# Minibinder replacements against a Leptospira helix-turn-helix protein

The target is a DNA-binding helix-turn-helix protein from Leptospira.

Target sequence: MKQFLIWEDFATYRGDAFSTKRHSHFFIQISLPDSGKVELKTSDGVWKTYNAVCIPSGVSHEMRGEVGNLTLLYLDPLTTGYYLFYNRSLAADHSAFEVGDVFTETVKKQIRETLNSSNTKVRNQLLEMISKNFDKPTNRKLDARIQKSIEDVELEDFSLTQLAKQASLSVERFRHLFRQETGVPFSAYKLWLKTKKAVDYLAIHSHLMNAAYEGGFADQSHFTRIFRRSFGVGPSDFTKKKEPFQAIFFSK

Starting minibinder: DDEEKVLIVNLTLDKPEDDDMSDEETAEALGKVAIQAIEAIKANGLPEKLPSVSMLLAVLYQVFILS

The two are predicted to dock like this:
């Protein structure tokens, strides 16, 4: 059965292996097949195989899963994911990379057992297992101008141009510095913030059209297009099927 | 913290039998799930879990919409 464990900054999926269309997203994704390999195609257009793969924030990819079960981990690249994966992501020039050396068969089994425990300490237990087996976490701090830009854009809807000017940088230099410092494309980060604001509005008003507007989208169609672009779906009309699933929410 | 509640919610997403959804269909499906999750969180008096709903939507898109 498909099961989702959900925190604000971390999530897990466990269920049947599946394939995706081409897309990119804000969160760092780690794909852990129970057995066999997972296939990934990125901007170079070549299918590559991995025992386990880490996909940094903003990396455009298409994934094919083999038959069997799949575990996915999603990490916030600006917090927990930054400290765990920044150095490996930098060494891979912010592209997808093999992590089967960290997520061995023994570690995968421990992850599966921990996911089945359903206690309040699951997030911290998982992150500790990852960091214990990961050889080069970082304690590096962000450039002060980038850290201030993150704080500012979370409070107000500053444009890329405004943030670059405040940092005394050209737009191009700011975009480069932001990605170099955080591992995250600025556009992916802004889109994620808009999504969070839309959900905050839904929590109060339960009205989809107004939520899109409050999130900074021009209208519902704009919200839909941005959301779809972030997750890579093609348009169609067709018969609907109800898909049941279980979500487990935690407070951290 | 050992007394912290874990909230388990059974949810349903309307997914087309074919692989493709329009932008409007996608937004409606994910919006309906968000509302279900928000209402379950509120009904159980656990507003500290509301920020997690955004992450749920991101993961659902991967698993149900893109597959």

All structures and binding outcomes here are computed predictions, not measurements.

## Valine 9 to methionine, leucine 11 to lysine, glutamate 39 to leucine, serine 52 to isoleucine

If the binder takes on these four replacements, its engagement with the target is predicted to be impaired, so the starting design remains our reference. On the binder's strand, Met9 and Lys11 keep the backbone hydrogen bonds to target Ala247 and Phe245, while position 39 in the first helix still only grazes target Ser206. In the second helix, Ile52 cannot make serine's hydrogen bonds to the backbone of target Glu8 and Phe250. Its bulk may fit poorly there, though no replacement is tested alone.

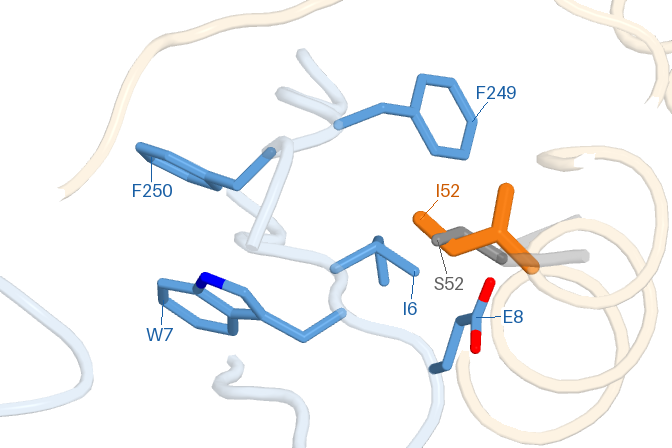
Serine 52 to isoleucine, with the old side chain gray, the new one orange, and target Ile6, Trp7, Glu8, Phe249 and Phe250 blue. Each close-up shows one of several predicted models, with close polar atoms joined by dashes; only those that persist from model to model count as bonds in the text.

## Methionine 21 to lysine

Our model suggests that methionine 21 to lysine has little effect on recognition of the target, and it is not adopted. This loop methionine only brushes target Phe238. The lysine lies near the target's own Lys21, but a flexible loop can probably accommodate the like charges.

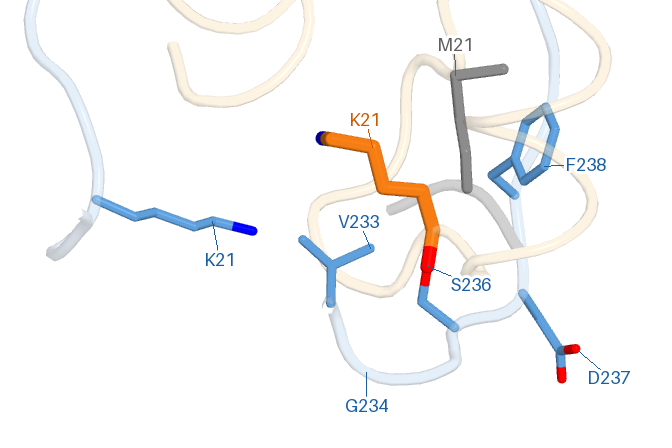
Binder methionine 21 to lysine, with target Lys21, Val233 and Phe238.

## Leucine 11 to proline, leucine 30 to alanine, leucine 57 to glutamate, phenylalanine 64 to glutamine

For this set, the predicted binding verdict is strongly unfavorable, and the reference stands. The mutant cannot be placed reliably, so we have only the old contacts: binder Leu11 pairs with target Phe245, Leu30 in the first helix rests on target Phe227, and in the second helix Leu57 skims target Val199 while Phe64 meets target Phe4 and Phe245. Proline lacks the amide hydrogen used in strand pairing, and the other replacements remove hydrophobic surface. Either could be costly.

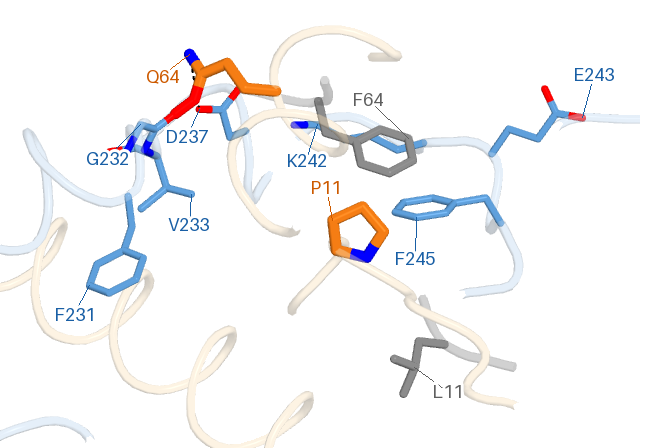
Phenylalanine 64 to glutamine and leucine 11 to proline, with target Lys242, Glu243 and Phe245.

## Leucine 13 to isoleucine

With leucine 13 to isoleucine, predicted engagement improves, and this mutant becomes the reference. The strand keeps its backbone hydrogen bond to target Glu243, and the new side chain also reaches target Phe245. Neighboring binder Thr12 shifts from target Lys242 to Pro244. The added packing, along with isoleucine's preference for strands, plausibly explains the gain.

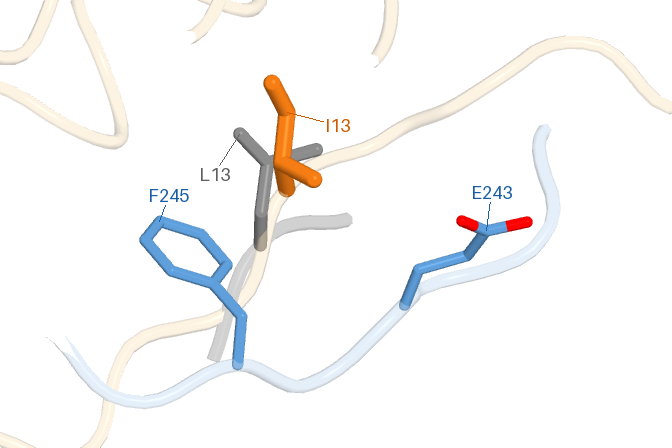
Leucine 13 to isoleucine, with target Glu243 and Phe245.

## Isoleucine 8 to threonine, aspartate 23 to glutamate, lysine 49 to isoleucine, serine 52 to glycine

If the binder acquires these four, its engagement is expected to be enhanced, and all pass into the new reference. Thr8 on the strand and Glu23 in the first helix keep their predecessors' contacts. In the second helix, Ile49 adds target Ser251 to the existing Phe249 contact, while Gly52 gives up serine's hydrogen bonds and most of its packing. Binder Lys5 gains a backbone pairing with target Ser251. A longer strand pairing may outweigh the lost bonds, but the credit belongs to the set.

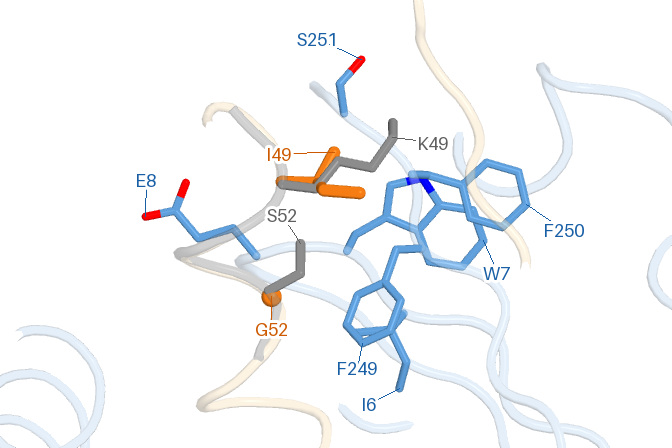
Serine 52 to glycine and lysine 49 to isoleucine, with target Trp7, Glu8, Phe249 and Ser251.

## Aspartate 14 to tyrosine, glutamate 24 to glutamine, glutamate 25 to arginine, isoleucine 49 to alanine

Modelling suggests that this combination hinders recognition, so it is dropped. Tyr14 on the strand forfeits a salt bridge to target Lys240. In the first helix, Gln24 moves from target Val233 to Gly234 and Pro235, and Arg25 loosens the contact with target Phe238. Ala49 no longer reaches target Ser251. Several small losses may be adding up.

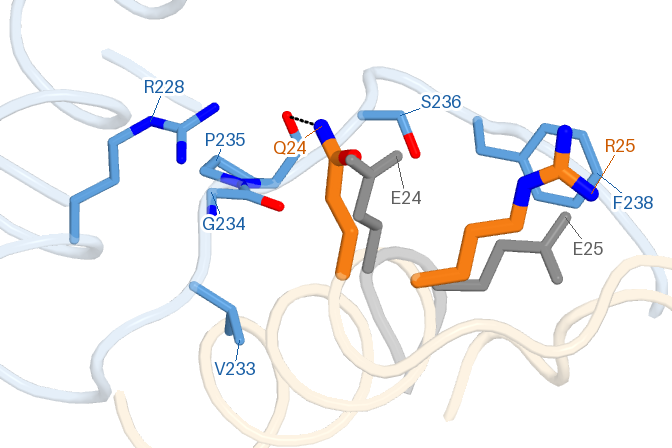
Glutamate 24 to glutamine and glutamate 25 to arginine, with target Val233, Gly234, Pro235 and Phe238.

## Glutamine 62 to aspartate

For glutamine 62 to aspartate, the computed verdict is neutral, and glutamine stays. Late in the second helix, the shorter aspartate keeps hydrogen bonds to target His23 and Tyr74 but loses touch with Gln29, Phe18 and Thr20. The retained polar contacts seem sufficient.

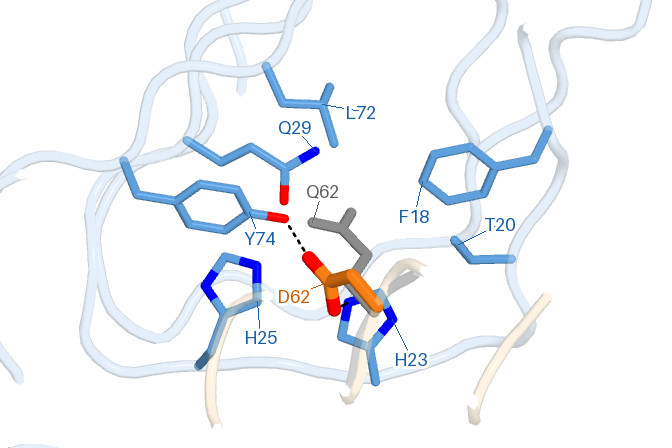
Glutamine 62 to aspartate, with target Phe18, His23, Gln29 and Tyr74.

## Lysine 32 to tyrosine

With lysine 32 to tyrosine, predicted engagement falls below the reference, and lysine is kept. Both side chains lie against target Tyr213 from the first helix, and tyrosine even removes a positive charge near target Lys240. Binder Gln62 loses its hydrogen bond to target His23, but the local contacts do not explain the decline.

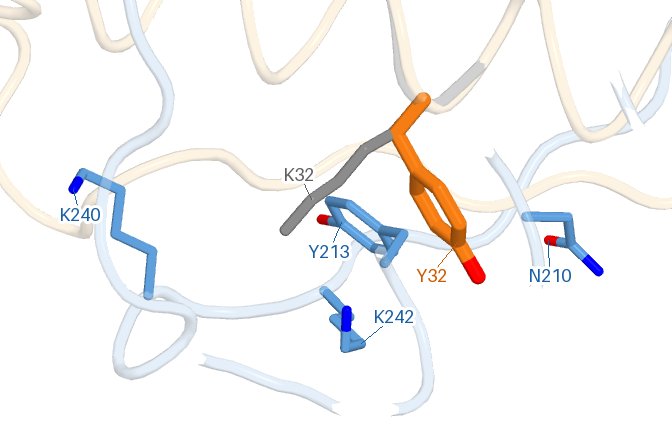
Lysine 32 to tyrosine, with target Tyr213, Lys240 and Lys242.

## Isoleucine 35 to glutamate, alanine 58 to arginine

If the binder takes on this pair, its engagement is predicted to be severely impaired, and neither is retained. Ile35 in the first helix nestles among target Leu202, Met209, Asn210 and Tyr213, a patch that glutamate scarcely reaches. In the second helix, Arg58 extends to target His25, Phe27 and Trp192, where alanine only grazes Trp192. Lost packing and two charges on largely nonpolar surfaces are the likely costs.

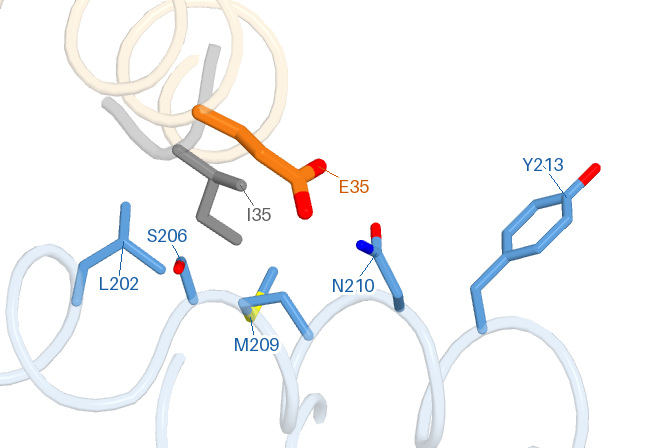
Isoleucine 35 to glutamate, with target Leu202, Met209, Asn210 and Tyr213.

## Alanine 37 to leucine

Our model suggests that alanine 37 to leucine hinders recognition, so alanine remains. From the first helix, leucine makes fuller contact with target Phe249, but binder Val9 loses that same ring, and binder Lys32 and Ile35 lose target Tyr213 and Asn210, respectively. The larger side chain appears to gain its contact by displacing others.

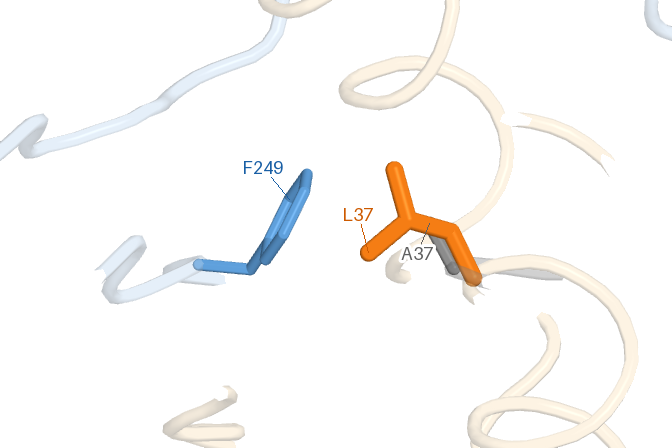
Alanine 37 to leucine, with target Phe249.

## Leucine 11 to isoleucine

Looking at leucine 11 to isoleucine, the predicted verdict is unfavorable, and the reference is unchanged. Both residues pair with the backbone of target Phe245 and pack against it, so the contacts offer no clear cause. The swap that helps at position 13 does not transfer along the strand.

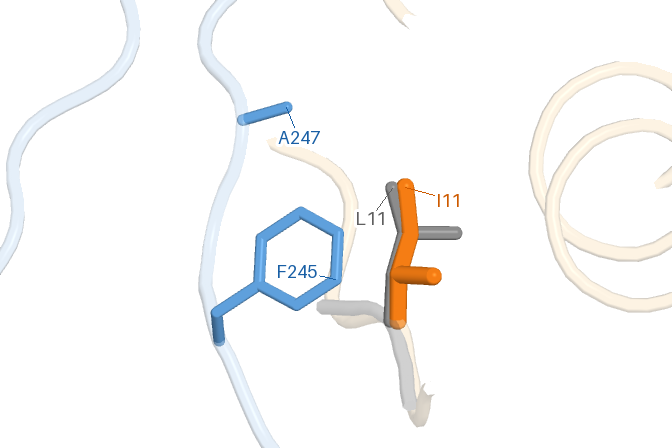
Leucine 11 to isoleucine, with target Phe245 and Ala247.

## Lysine 5 to tyrosine, alanine 34 to tyrosine, isoleucine 35 to valine, serine 54 to glutamate

The computed effect of these four is greatly reduced engagement, and the mutant is set aside. Tyr5, just before the strand, preserves the bonds to target Ser251. In the first helix, Tyr34 takes over target Leu202 and Ala203 from binder Ile38, and Val35 has no lasting contact. Glu54 in the second helix approaches the like charge of target Asp200. Disturbed helix packing and repulsion could both contribute.

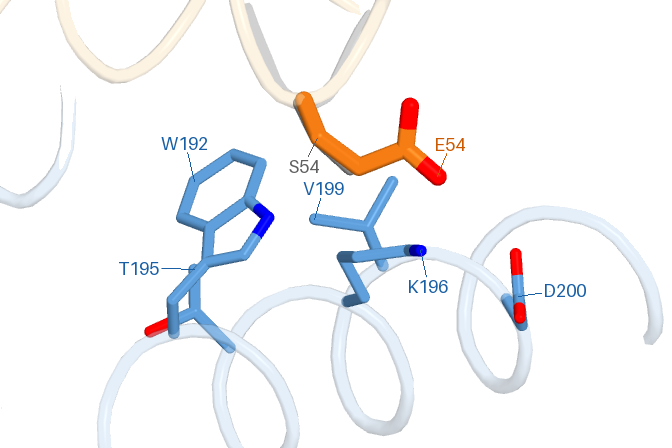
Serine 54 to glutamate, with target Trp192, Lys196, Val199 and Asp200.

## Glycine 31 to glutamate, glutamate 48 to aspartate, proline 51 to tyrosine, leucine 56 to proline

If the binder carries this set, its engagement is expected to suffer badly, so the reference holds. No trustworthy arrangement of the complex emerges, which leaves any explanation tentative. In the reference's second helix, Glu48 brushes target Ser251, Pro51 meets target Glu8, and Leu56 sits on target Ile6 and Phe249. Proline at 56 could break that helix. Glutamate at 31, in the first helix, would put a charge near target Leu202, Phe227 and Phe231.

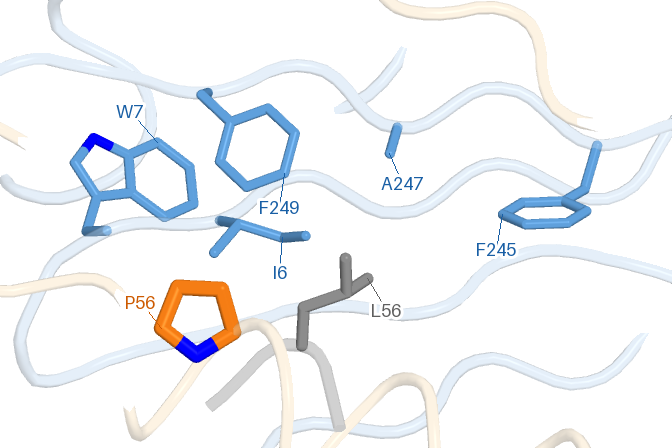
Leucine 56 to proline, with target Ile6, Ala247 and Phe249.

## Alanine 27 to glutamate, alanine 58 to arginine

Modelling suggests that this pair hinders recognition, and it is not kept. Ala27 in the first helix fits against target Phe227, Phe231 and Val233, hydrophobic contacts that glutamate abandons. Arg58 again reaches target His25 and Phe27. The arginine's own effect is unknown, but its poorer showing alongside Glu35 hints that position 35 tolerates glutamate less well than 27.

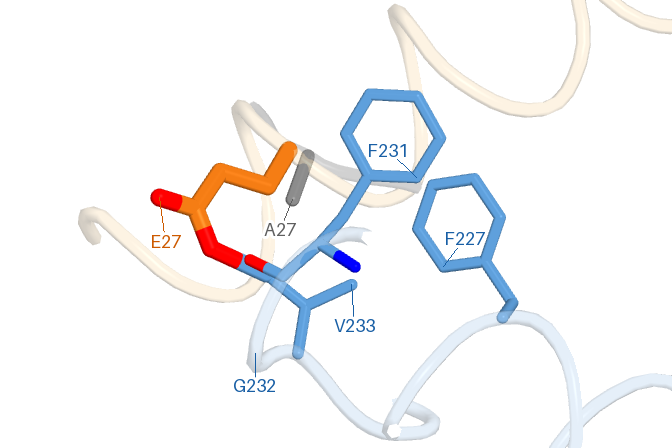
Alanine 27 to glutamate, with target Phe227, Phe231 and Val233.

## Lysine 15 to tyrosine

For lysine 15 to tyrosine, the predicted binding verdict is neutral, and lysine stays. Near the strand's end, tyrosine keeps the backbone bond to target Lys241, packs against it and adds a hydrogen bond to target Glu243. Binder Ile35 meanwhile loses target Asn210, so gains and losses may cancel.

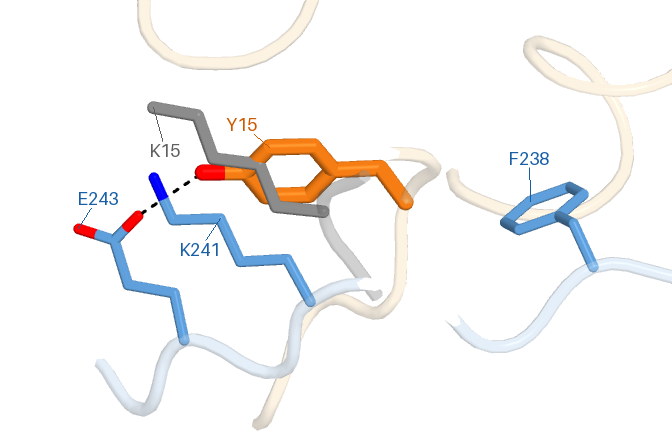
Lysine 15 to tyrosine, with target Phe238, Lys241 and Glu243.

## Proline 16 to alanine, leucine 57 to tyrosine

With these two replacements, predicted engagement improves on the reference, and both are adopted. At the strand's end, Ala16 settles against target Phe238, whereas proline only skims target Thr239 and Lys240. In the second helix, Tyr57 exchanges leucine's glancing contacts for packing against target Thr195 and Phe231. Binder Glu28 also gains a hydrogen bond to target Tyr213. Both sites seem better filled, though their contributions cannot be separated.

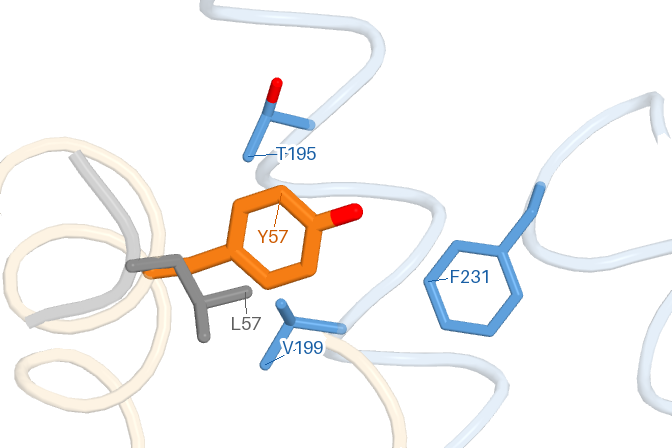
Leucine 57 to tyrosine, with target Thr195, Val199 and Phe231.

## The resulting design

This last mutant is the best overall, with a confidently modelled interface and predicted binding far better than the start's. It carries Thr8, Ile13, Ala16, Glu23, Ile49, Gly52 and Tyr57.

Final sequence: DDEEKVLTVNLTIDKAEDDDMSEEETAEALGKVAIQAIEAIKANGLPEILPGVSMLYAVLYQVFILS

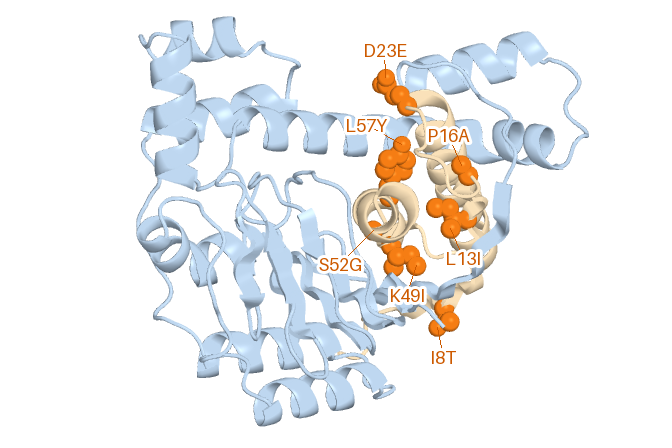
The final complex, with the target pale blue, the binder pale orange, and side chains that differ from the start as orange spheres.

## What this target wants

The predictions favor a binder whose residues 5 to 15 pair, backbone to backbone, with the target from Ser251 back to Lys241. Beside target Phe245, they prefer leucine at binder position 11 and isoleucine at 13. Binder Asp14 complements the nearby target lysines.

The favored helices supply mostly hydrophobic contacts. In the first, Ile35 and Ile38 cover the area around target Leu202, with small residues at 27, 31, 34 and 37. In the second, Met55, Leu56, Leu60 and Phe64 cover target Phe4, Ile6, Phe245 and Phe249. Ile49, Gly52 and Tyr57 are favored too, though each only as part of a set, and position 62 accepts either glutamine or aspartate.

The predictions argue against leucine at 37 and tyrosine at 32. Less certainly, because the evidence comes from combined replacements, they discourage proline within the paired strand or mid-helix, glutamate facing hydrophobic patches or target Asp200, and bulk at binder positions 34 and 52.